The residue to look at first is a proline in a target loop, just past the end of a helix. It is rigid and nonpolar, it has a glutamate for a neighbour, and much of the binder's surface gathers around it. The target is the bacterial protein called Protease synthase and sporulation negative regulatory protein PAI 1, and the binder is a nanobody. Every structure and every outcome below is computed with a structure prediction model; nothing has been measured at the bench.

Target sequence: MSVSLRELTVADAAVLRNISIATFTETFADSNSTADMALYIAQRFSEDQLAQELANPESFFYTAEVQGQTVGYLKLNTGGAQTEPQQENALEIERIYVLGTHYGHGVGQALYQHALTIANQRAASYIWLGVWEHNHRALRFYQKNGFTAFGQHIFRLGDDEQTDILMKHDLNH

Starting binder sequence: EVQLVESGGGLVQAGGSLRLSCVASGIDLRYSFIAWYRQPPGNERDWVATIVLNTLAYADSVKGRFTVSRDNAKNTLYLQMNSLEPEDTATYYCWDRFNDIWGQGTLVTVSS

The proline is Pro57. Around it on the target are Ala51, Gln52, Leu54 and Ala55 on helices, with Val10, Asn56, Glu58 and Glu88 in loops. In the starting binder, Phe33 (CDR1), Trp47 (framework) and Trp95 (CDR3) all rest against Pro57, while Tyr37 (framework) also hydrogen-bonds to Glu58. CDR2 covers the Val10 and Ala55 side. The starting design is the first running best, and a mutant replaces it only if it is predicted to bind better.

**Mutant 1: Val52→Leu**

Binder Val52 sits in CDR2 and touches target Val10 and Ala55. The substitution keeps the side chain nonpolar but makes it larger.

Relative to the running best, Val52→Leu is predicted to weaken the association with the target by a large margin, so the starting design stays. The model finds no placement it trusts, so there are no new contacts to read. A likely reason is size: the space beside Val10 and Ala55 may not fit a longer chain.

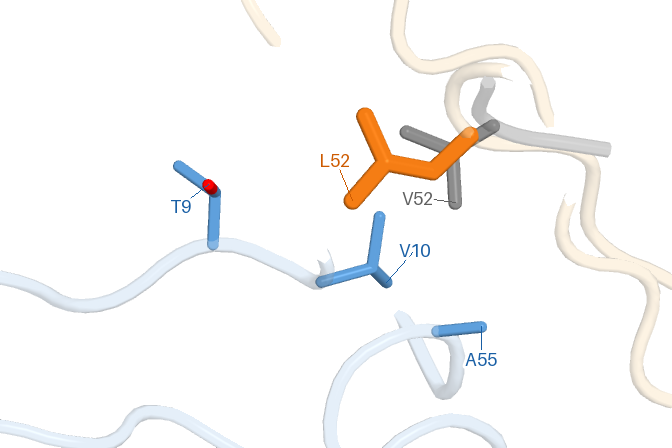
Binder Val52→Leu near target Thr9, Val10 and Ala55, modelled onto the earlier design's pose, with the old side chain gray, the new one orange and the target's residues blue. The close-ups each come from a single predicted structure, whose polar contacts are dashed; only those that persist from model to model count as bonds in the text.

**Mutant 2: Val52→Glu**

This is the same CDR2 position, with the same valine contacts to Val10 and Ala55, but now the incoming side chain is negatively charged.

Status of Val52→Glu: predicted affinity is far below that of the running best, which is kept. Again the pose is too uncertain to give contacts. A charge facing two nonpolar target residues probably pays a cost that no partner repays.

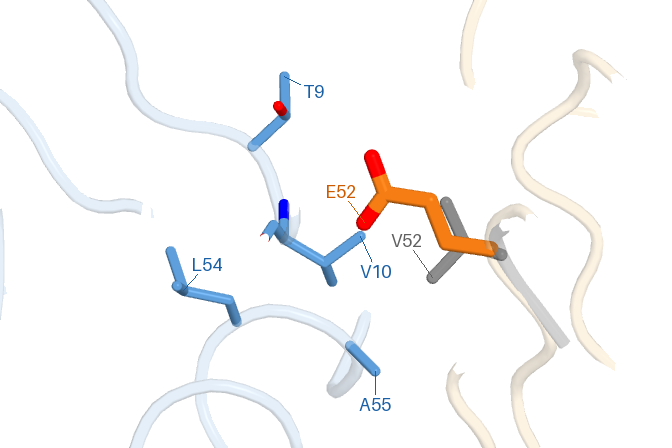
Binder Val52→Glu near target Thr9, Val10, Leu54 and Ala55, modelled onto the earlier design's pose.

**Mutant 3: Phe33→Arg**

Phe33, in CDR1, lies against target Ala55 and Pro57. The substitution trades an aromatic ring for a long, positively charged chain.

Were the binder to take on Phe33→Arg, the predicted result would be a severe loss of binding, and the running best is unchanged. No reliable contacts emerge for the arginine. The likely problem is that a charged group is a poor replacement for a ring against alanine and proline.

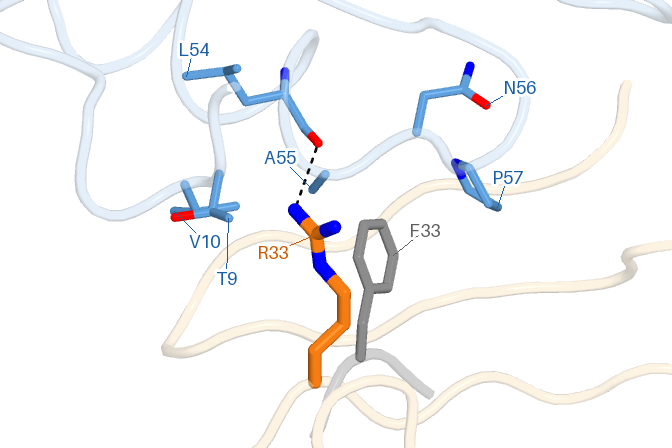
Binder Phe33→Arg near target Thr9, Val10, Leu54, Ala55, Asn56 and Pro57.

**Mutant 4: Phe33→Tyr + Val52→Thr**

Two contact residues change together. Phe33 touches Ala55 and Pro57; Val52 touches Val10 and Ala55. Each substitution is close in shape to the original and adds a hydroxyl.

Carrying Phe33→Tyr + Val52→Thr, the binder is predicted to bind far worse than the running best, which carries on as before. Neither new side chain has a dependable position. Added polarity in a nonpolar area may be to blame, but the pair can't tell us which substitution matters more.

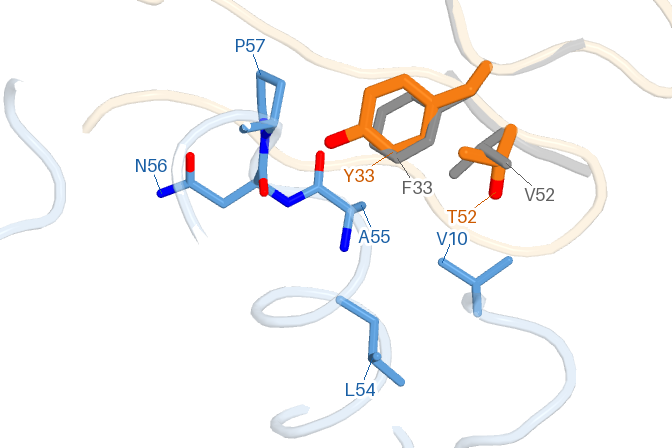
Binder Phe33→Tyr and Val52→Thr near target Val10, Leu54, Ala55, Asn56 and Pro57, modelled onto the earlier design's pose.

**Mutant 5: Leu53→Asp**

Leu53 is Val52's neighbour in CDR2 and touches target Val10 and Ala11. The substitution swaps a greasy side chain for a shorter, negatively charged one.

Due to Leu53→Asp, the interaction is predicted to be greatly reinforced, and this mutant becomes the running best. Asp53 still touches Val10 but not Ala11. Elsewhere, binder Arg97 gains a hydrogen bond to the backbone of Pro57, while Thr50 loses its packing against Ala55 and Thr55 loses its contact with Val10. These mixed changes don't really explain so large a gain.

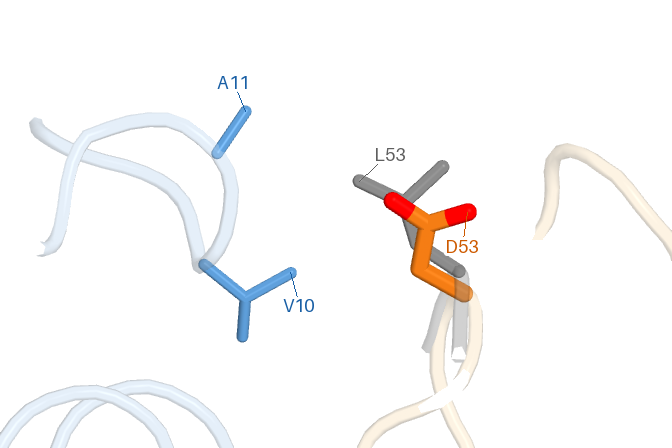
Binder Leu53→Asp near target Val10 and Ala11.

**Mutant 6: Phe33→Ile**

Back to CDR1, where Phe33 still rests on Ala55 and Pro57. Isoleucine is nonpolar too, but smaller and without a ring.

Next to the running best, the Phe33→Ile variant is predicted to bind the target far worse, so Leu53→Asp remains the latest change carried forward. The model gives no trustworthy contacts for Ile33. Being nonpolar is apparently not enough here; the size or aromatic character of phenylalanine seems to count.

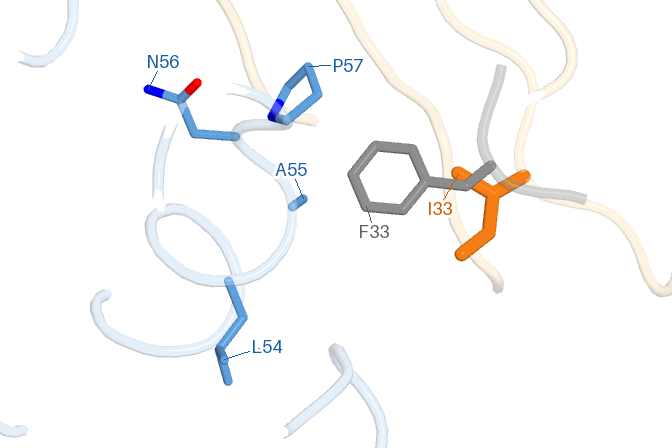
Binder Phe33→Ile near target Leu54, Ala55, Asn56 and Pro57.

**Mutant 7: Leu56→Tyr + Arg97→Tyr**

Leu56, in CDR2, makes only a marginal contact with target Gln52. Arg97, in CDR3, does much more: a salt bridge with Glu7, a hydrogen bond to the backbone of Pro57, and packing against Pro57 and Phe60.

Relative to the running best, the pair is predicted to weaken the association drastically, and neither substitution is kept. No firm contacts can be assigned to either tyrosine. Losing the positive charge opposite Glu7 is a plausible cause, though Leu56→Tyr could contribute as well.

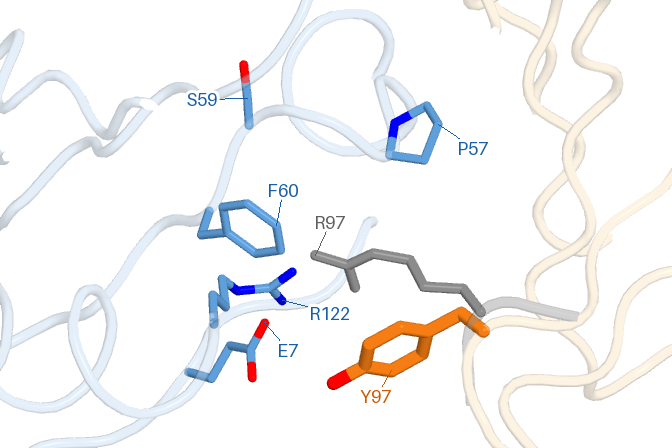
Binder Arg97→Tyr, from the double mutant, near target Glu7, Pro57, Ser59, Phe60 and Arg122, modelled onto the earlier design's pose.

**Mutant 8: Thr55→Val**

Thr55, in CDR2, touches target Ala51 in the running best. Valine is about the same size but lacks the hydroxyl.

Status of Thr55→Val: predicted affinity is improved over the running best, by a clear margin, and the substitution is carried forward. Val55 now touches Val10, Ala51 and Ala55. A nonpolar side chain likely suits this nonpolar trio better than a polar one.

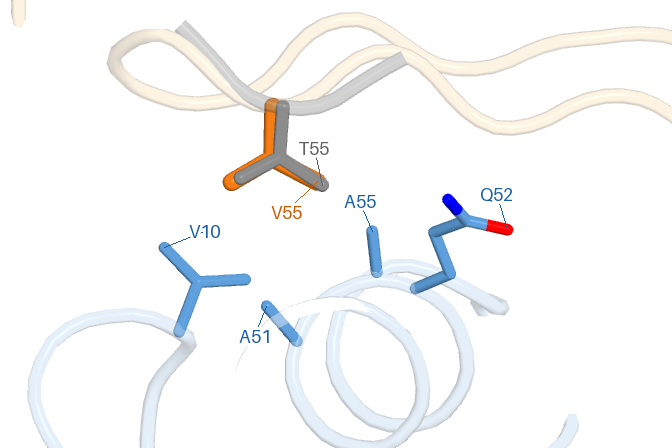
Binder Thr55→Val near target Val10, Ala51, Gln52 and Ala55.

**Mutant 9: Thr50→Ile**

Thr50, in CDR2, uses its side chain to hydrogen-bond to the backbone of target Ala55. Isoleucine is bulkier and cannot make that bond.

Were the binder to take on Thr50→Ile, the predicted result would be a heavy loss of binding; the running best stands. The new side chain has no confident position. The lost hydrogen bond is the simplest explanation.

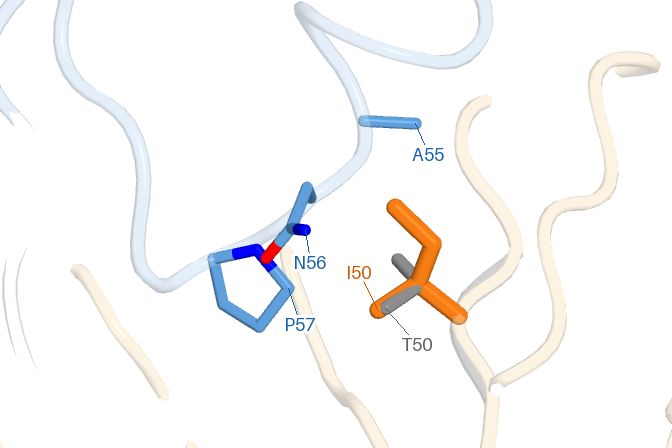
Binder Thr50→Ile near target Ala55, Asn56 and Pro57, modelled onto the earlier design's pose.

**Mutant 10: Thr50→Met**

The same threonine and the same hydrogen bond to Ala55's backbone are at stake, this time with a longer, flexible, nonpolar replacement.

Carrying Thr50→Met, the binder is predicted to bind much worse than the running best, and the substitution is dropped. Contacts for Met50 can't be read with any confidence. As with isoleucine, the side chain can't replace the threonine's hydrogen bond.

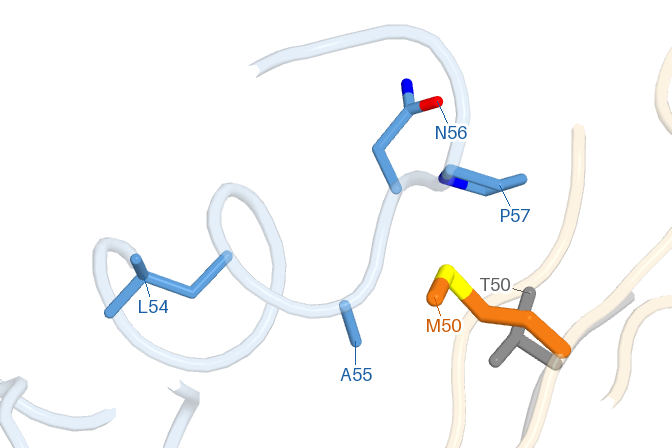
Binder Thr50→Met near target Leu54, Ala55, Asn56 and Pro57, modelled onto the earlier design's pose.

**Mutant 11: Arg97→Asn**

In the running best, Arg97 pairs with Glu7, hydrogen-bonds to the backbones of Pro57 and Ser59, and packs against Pro57 and Phe60. Asparagine is polar, but short and uncharged.

Due to Arg97→Asn, the interaction is predicted to be badly undermined, and the arginine stays. The model offers no clear pose. With this substitution on its own, the loss of charge and reach is a reasonable suspect.

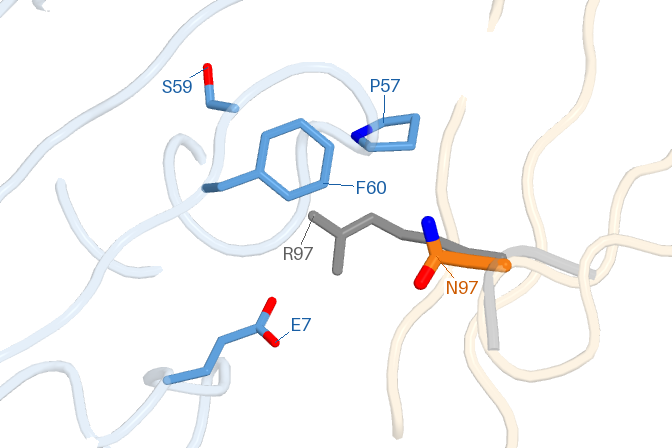
Binder Arg97→Asn near target Glu7, Pro57, Ser59 and Phe60, modelled onto the earlier design's pose.

**Mutant 12: Phe33→Trp + Arg97→Tyr**

Phe33 touches Ala55 and Pro57, and Arg97 keeps the full set of contacts just described. One substitution enlarges the aromatic ring; the other replaces the charge with a ring.

Next to the running best, the Phe33→Trp + Arg97→Tyr variant is predicted to bind the target far worse, and the running best is unchanged. Neither new residue settles reliably. The missing positive charge may matter, but tryptophan's own effect is hidden by the pairing.

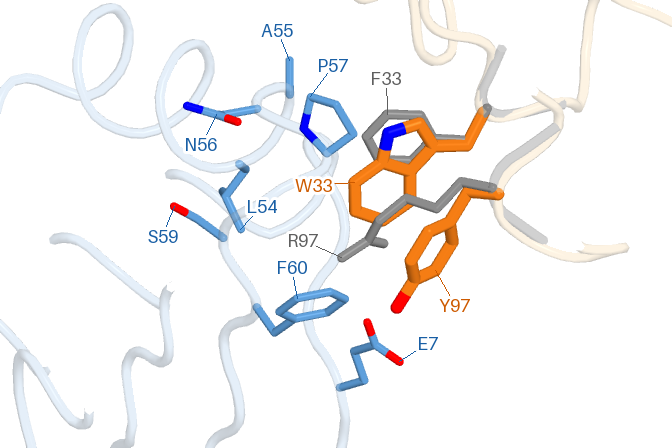
Binder Phe33→Trp and Arg97→Tyr near target Glu7, Leu54, Ala55, Asn56, Pro57, Ser59 and Phe60, modelled onto the earlier design's pose.

**Mutant 13: Ile34→Met + Arg97→Lys**

Ile34, in CDR1, has no steady contact with the target. Arg97 has the Glu7 salt bridge, the backbone hydrogen bonds to Pro57 and Ser59, and the packing on Pro57 and Phe60. Lysine keeps its positive charge.

Relative to the running best, this pair is predicted to strengthen the association clearly, and both substitutions are carried forward. Yet Lys97 makes only slight contact with Pro57, Met34 still has no steady contact, Ala35 loses Pro57 and Val52 loses Ala55. The contacts don't explain the gain, and the pair doesn't show which substitution brings it.

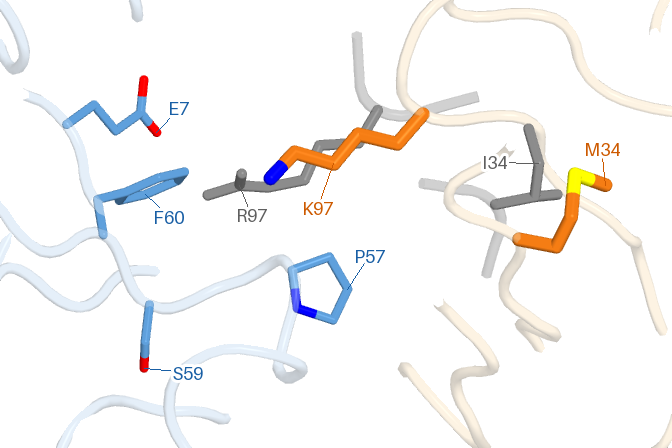
Binder Ile34→Met and Arg97→Lys near target Glu7, Pro57, Ser59 and Phe60.

**Mutant 14: Val52→Glu, on the current background**

Val52 now touches only Val10, so the earlier glutamate substitution meets a slightly different setting.

Status of Val52→Glu: predicted affinity is again greatly diminished versus the running best, which is retained. No usable contacts appear for Glu52. A negative charge beside nonpolar Val10 remains a likely mismatch.

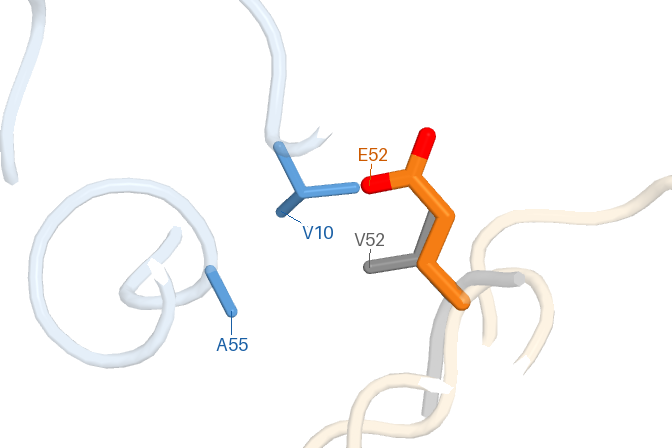
Binder Val52→Glu near target Val10 and Ala55.

**Mutant 15: Thr50→Met + Asp53→Asn**

Thr50 hydrogen-bonds to the backbone of Ala55 and packs against that residue. Asp53 has only a faint contact with Val10; asparagine is similar in size but neutral.

Were the binder to take on both, the predicted result would be a large loss of binding, so neither is kept. The pose is unreliable at both positions. Thr50→Met also fares badly alone, which fits a lost hydrogen bond, but the asparagine's share is unknown.

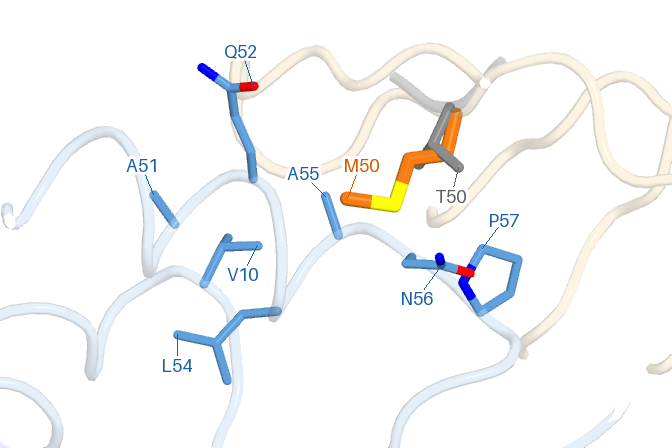
Binder Thr50→Met, from the double mutant, near target Val10, Ala51, Gln52, Leu54, Ala55, Asn56 and Pro57, modelled onto the earlier design's pose.

**Mutant 16: Thr50→Tyr**

Thr50 still has its hydrogen bond and packing at Ala55. Tyrosine keeps a hydroxyl but is far larger.

Carrying Thr50→Tyr, the binder is predicted to bind far worse than the running best, which stays as it is. Tyr50 has no dependable contacts. Its bulk is the likely obstacle where a small side chain fitted.

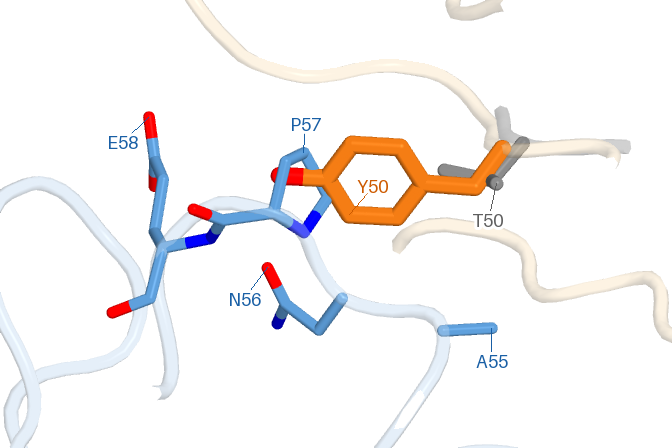
Binder Thr50→Tyr near target Ala55, Asn56, Pro57 and Glu58, modelled onto the earlier design's pose.

**The overall best, and what this target wants**

The best design overall is mutant 13, which carries Leu53→Asp, Thr55→Val, Ile34→Met and Arg97→Lys. It is predicted to bind far better than the start.

Final binder sequence: EVQLVESGGGLVQAGGSLRLSCVASGIDLRYSFMAWYRQPPGNERDWVATIVDNVLAYADSVKGRFTVSRDNAKNTLYLQMNSLEPEDTATYYCWDKFNDIWGQGTLVTVSS

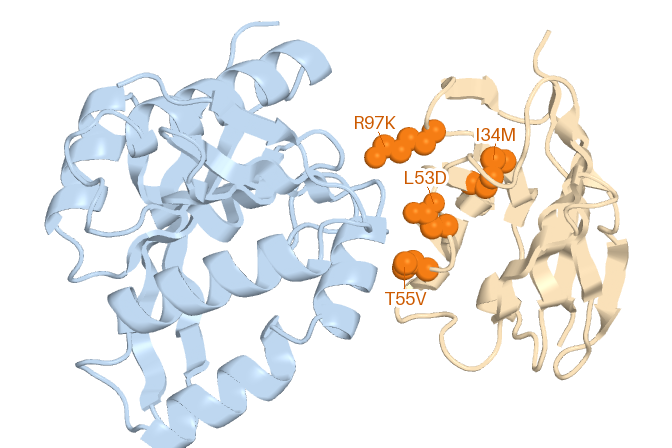
The whole final complex, with the target pale blue, the binder pale orange and the side chains that differ from the start shown as orange spheres.

The predictions favor an aromatic cluster around Pro57: Phe33, Tyr37, Trp47 and Trp95, with Tyr37 also hydrogen-bonding to Glu58. At 33, keep phenylalanine; arginine and isoleucine each fare far worse alone, while tyrosine and tryptophan were tried only in pairs.

At 50, they favor a small side chain that can hydrogen-bond to Ala55's backbone, as threonine does. Isoleucine, methionine and tyrosine all lose heavily. At 52, valine suits Val10; avoid a longer nonpolar chain or a negative charge. At 55, a compact nonpolar valine beats threonine.

At 53, aspartate is strongly favored over leucine, for reasons the contacts leave open. At 97, a positive charge looks useful: asparagine fails alone and tyrosine fails in both pairs, while lysine appears in a winning pair. Whether lysine itself beats arginine is unresolved, because Ile34→Met came with it.

One spot remains untested: binder Glu44 and Asp46 both sit near target Glu88, like charge facing like. A neutral or positive residue there is a sensible idea to try, not a lesson these mutants teach.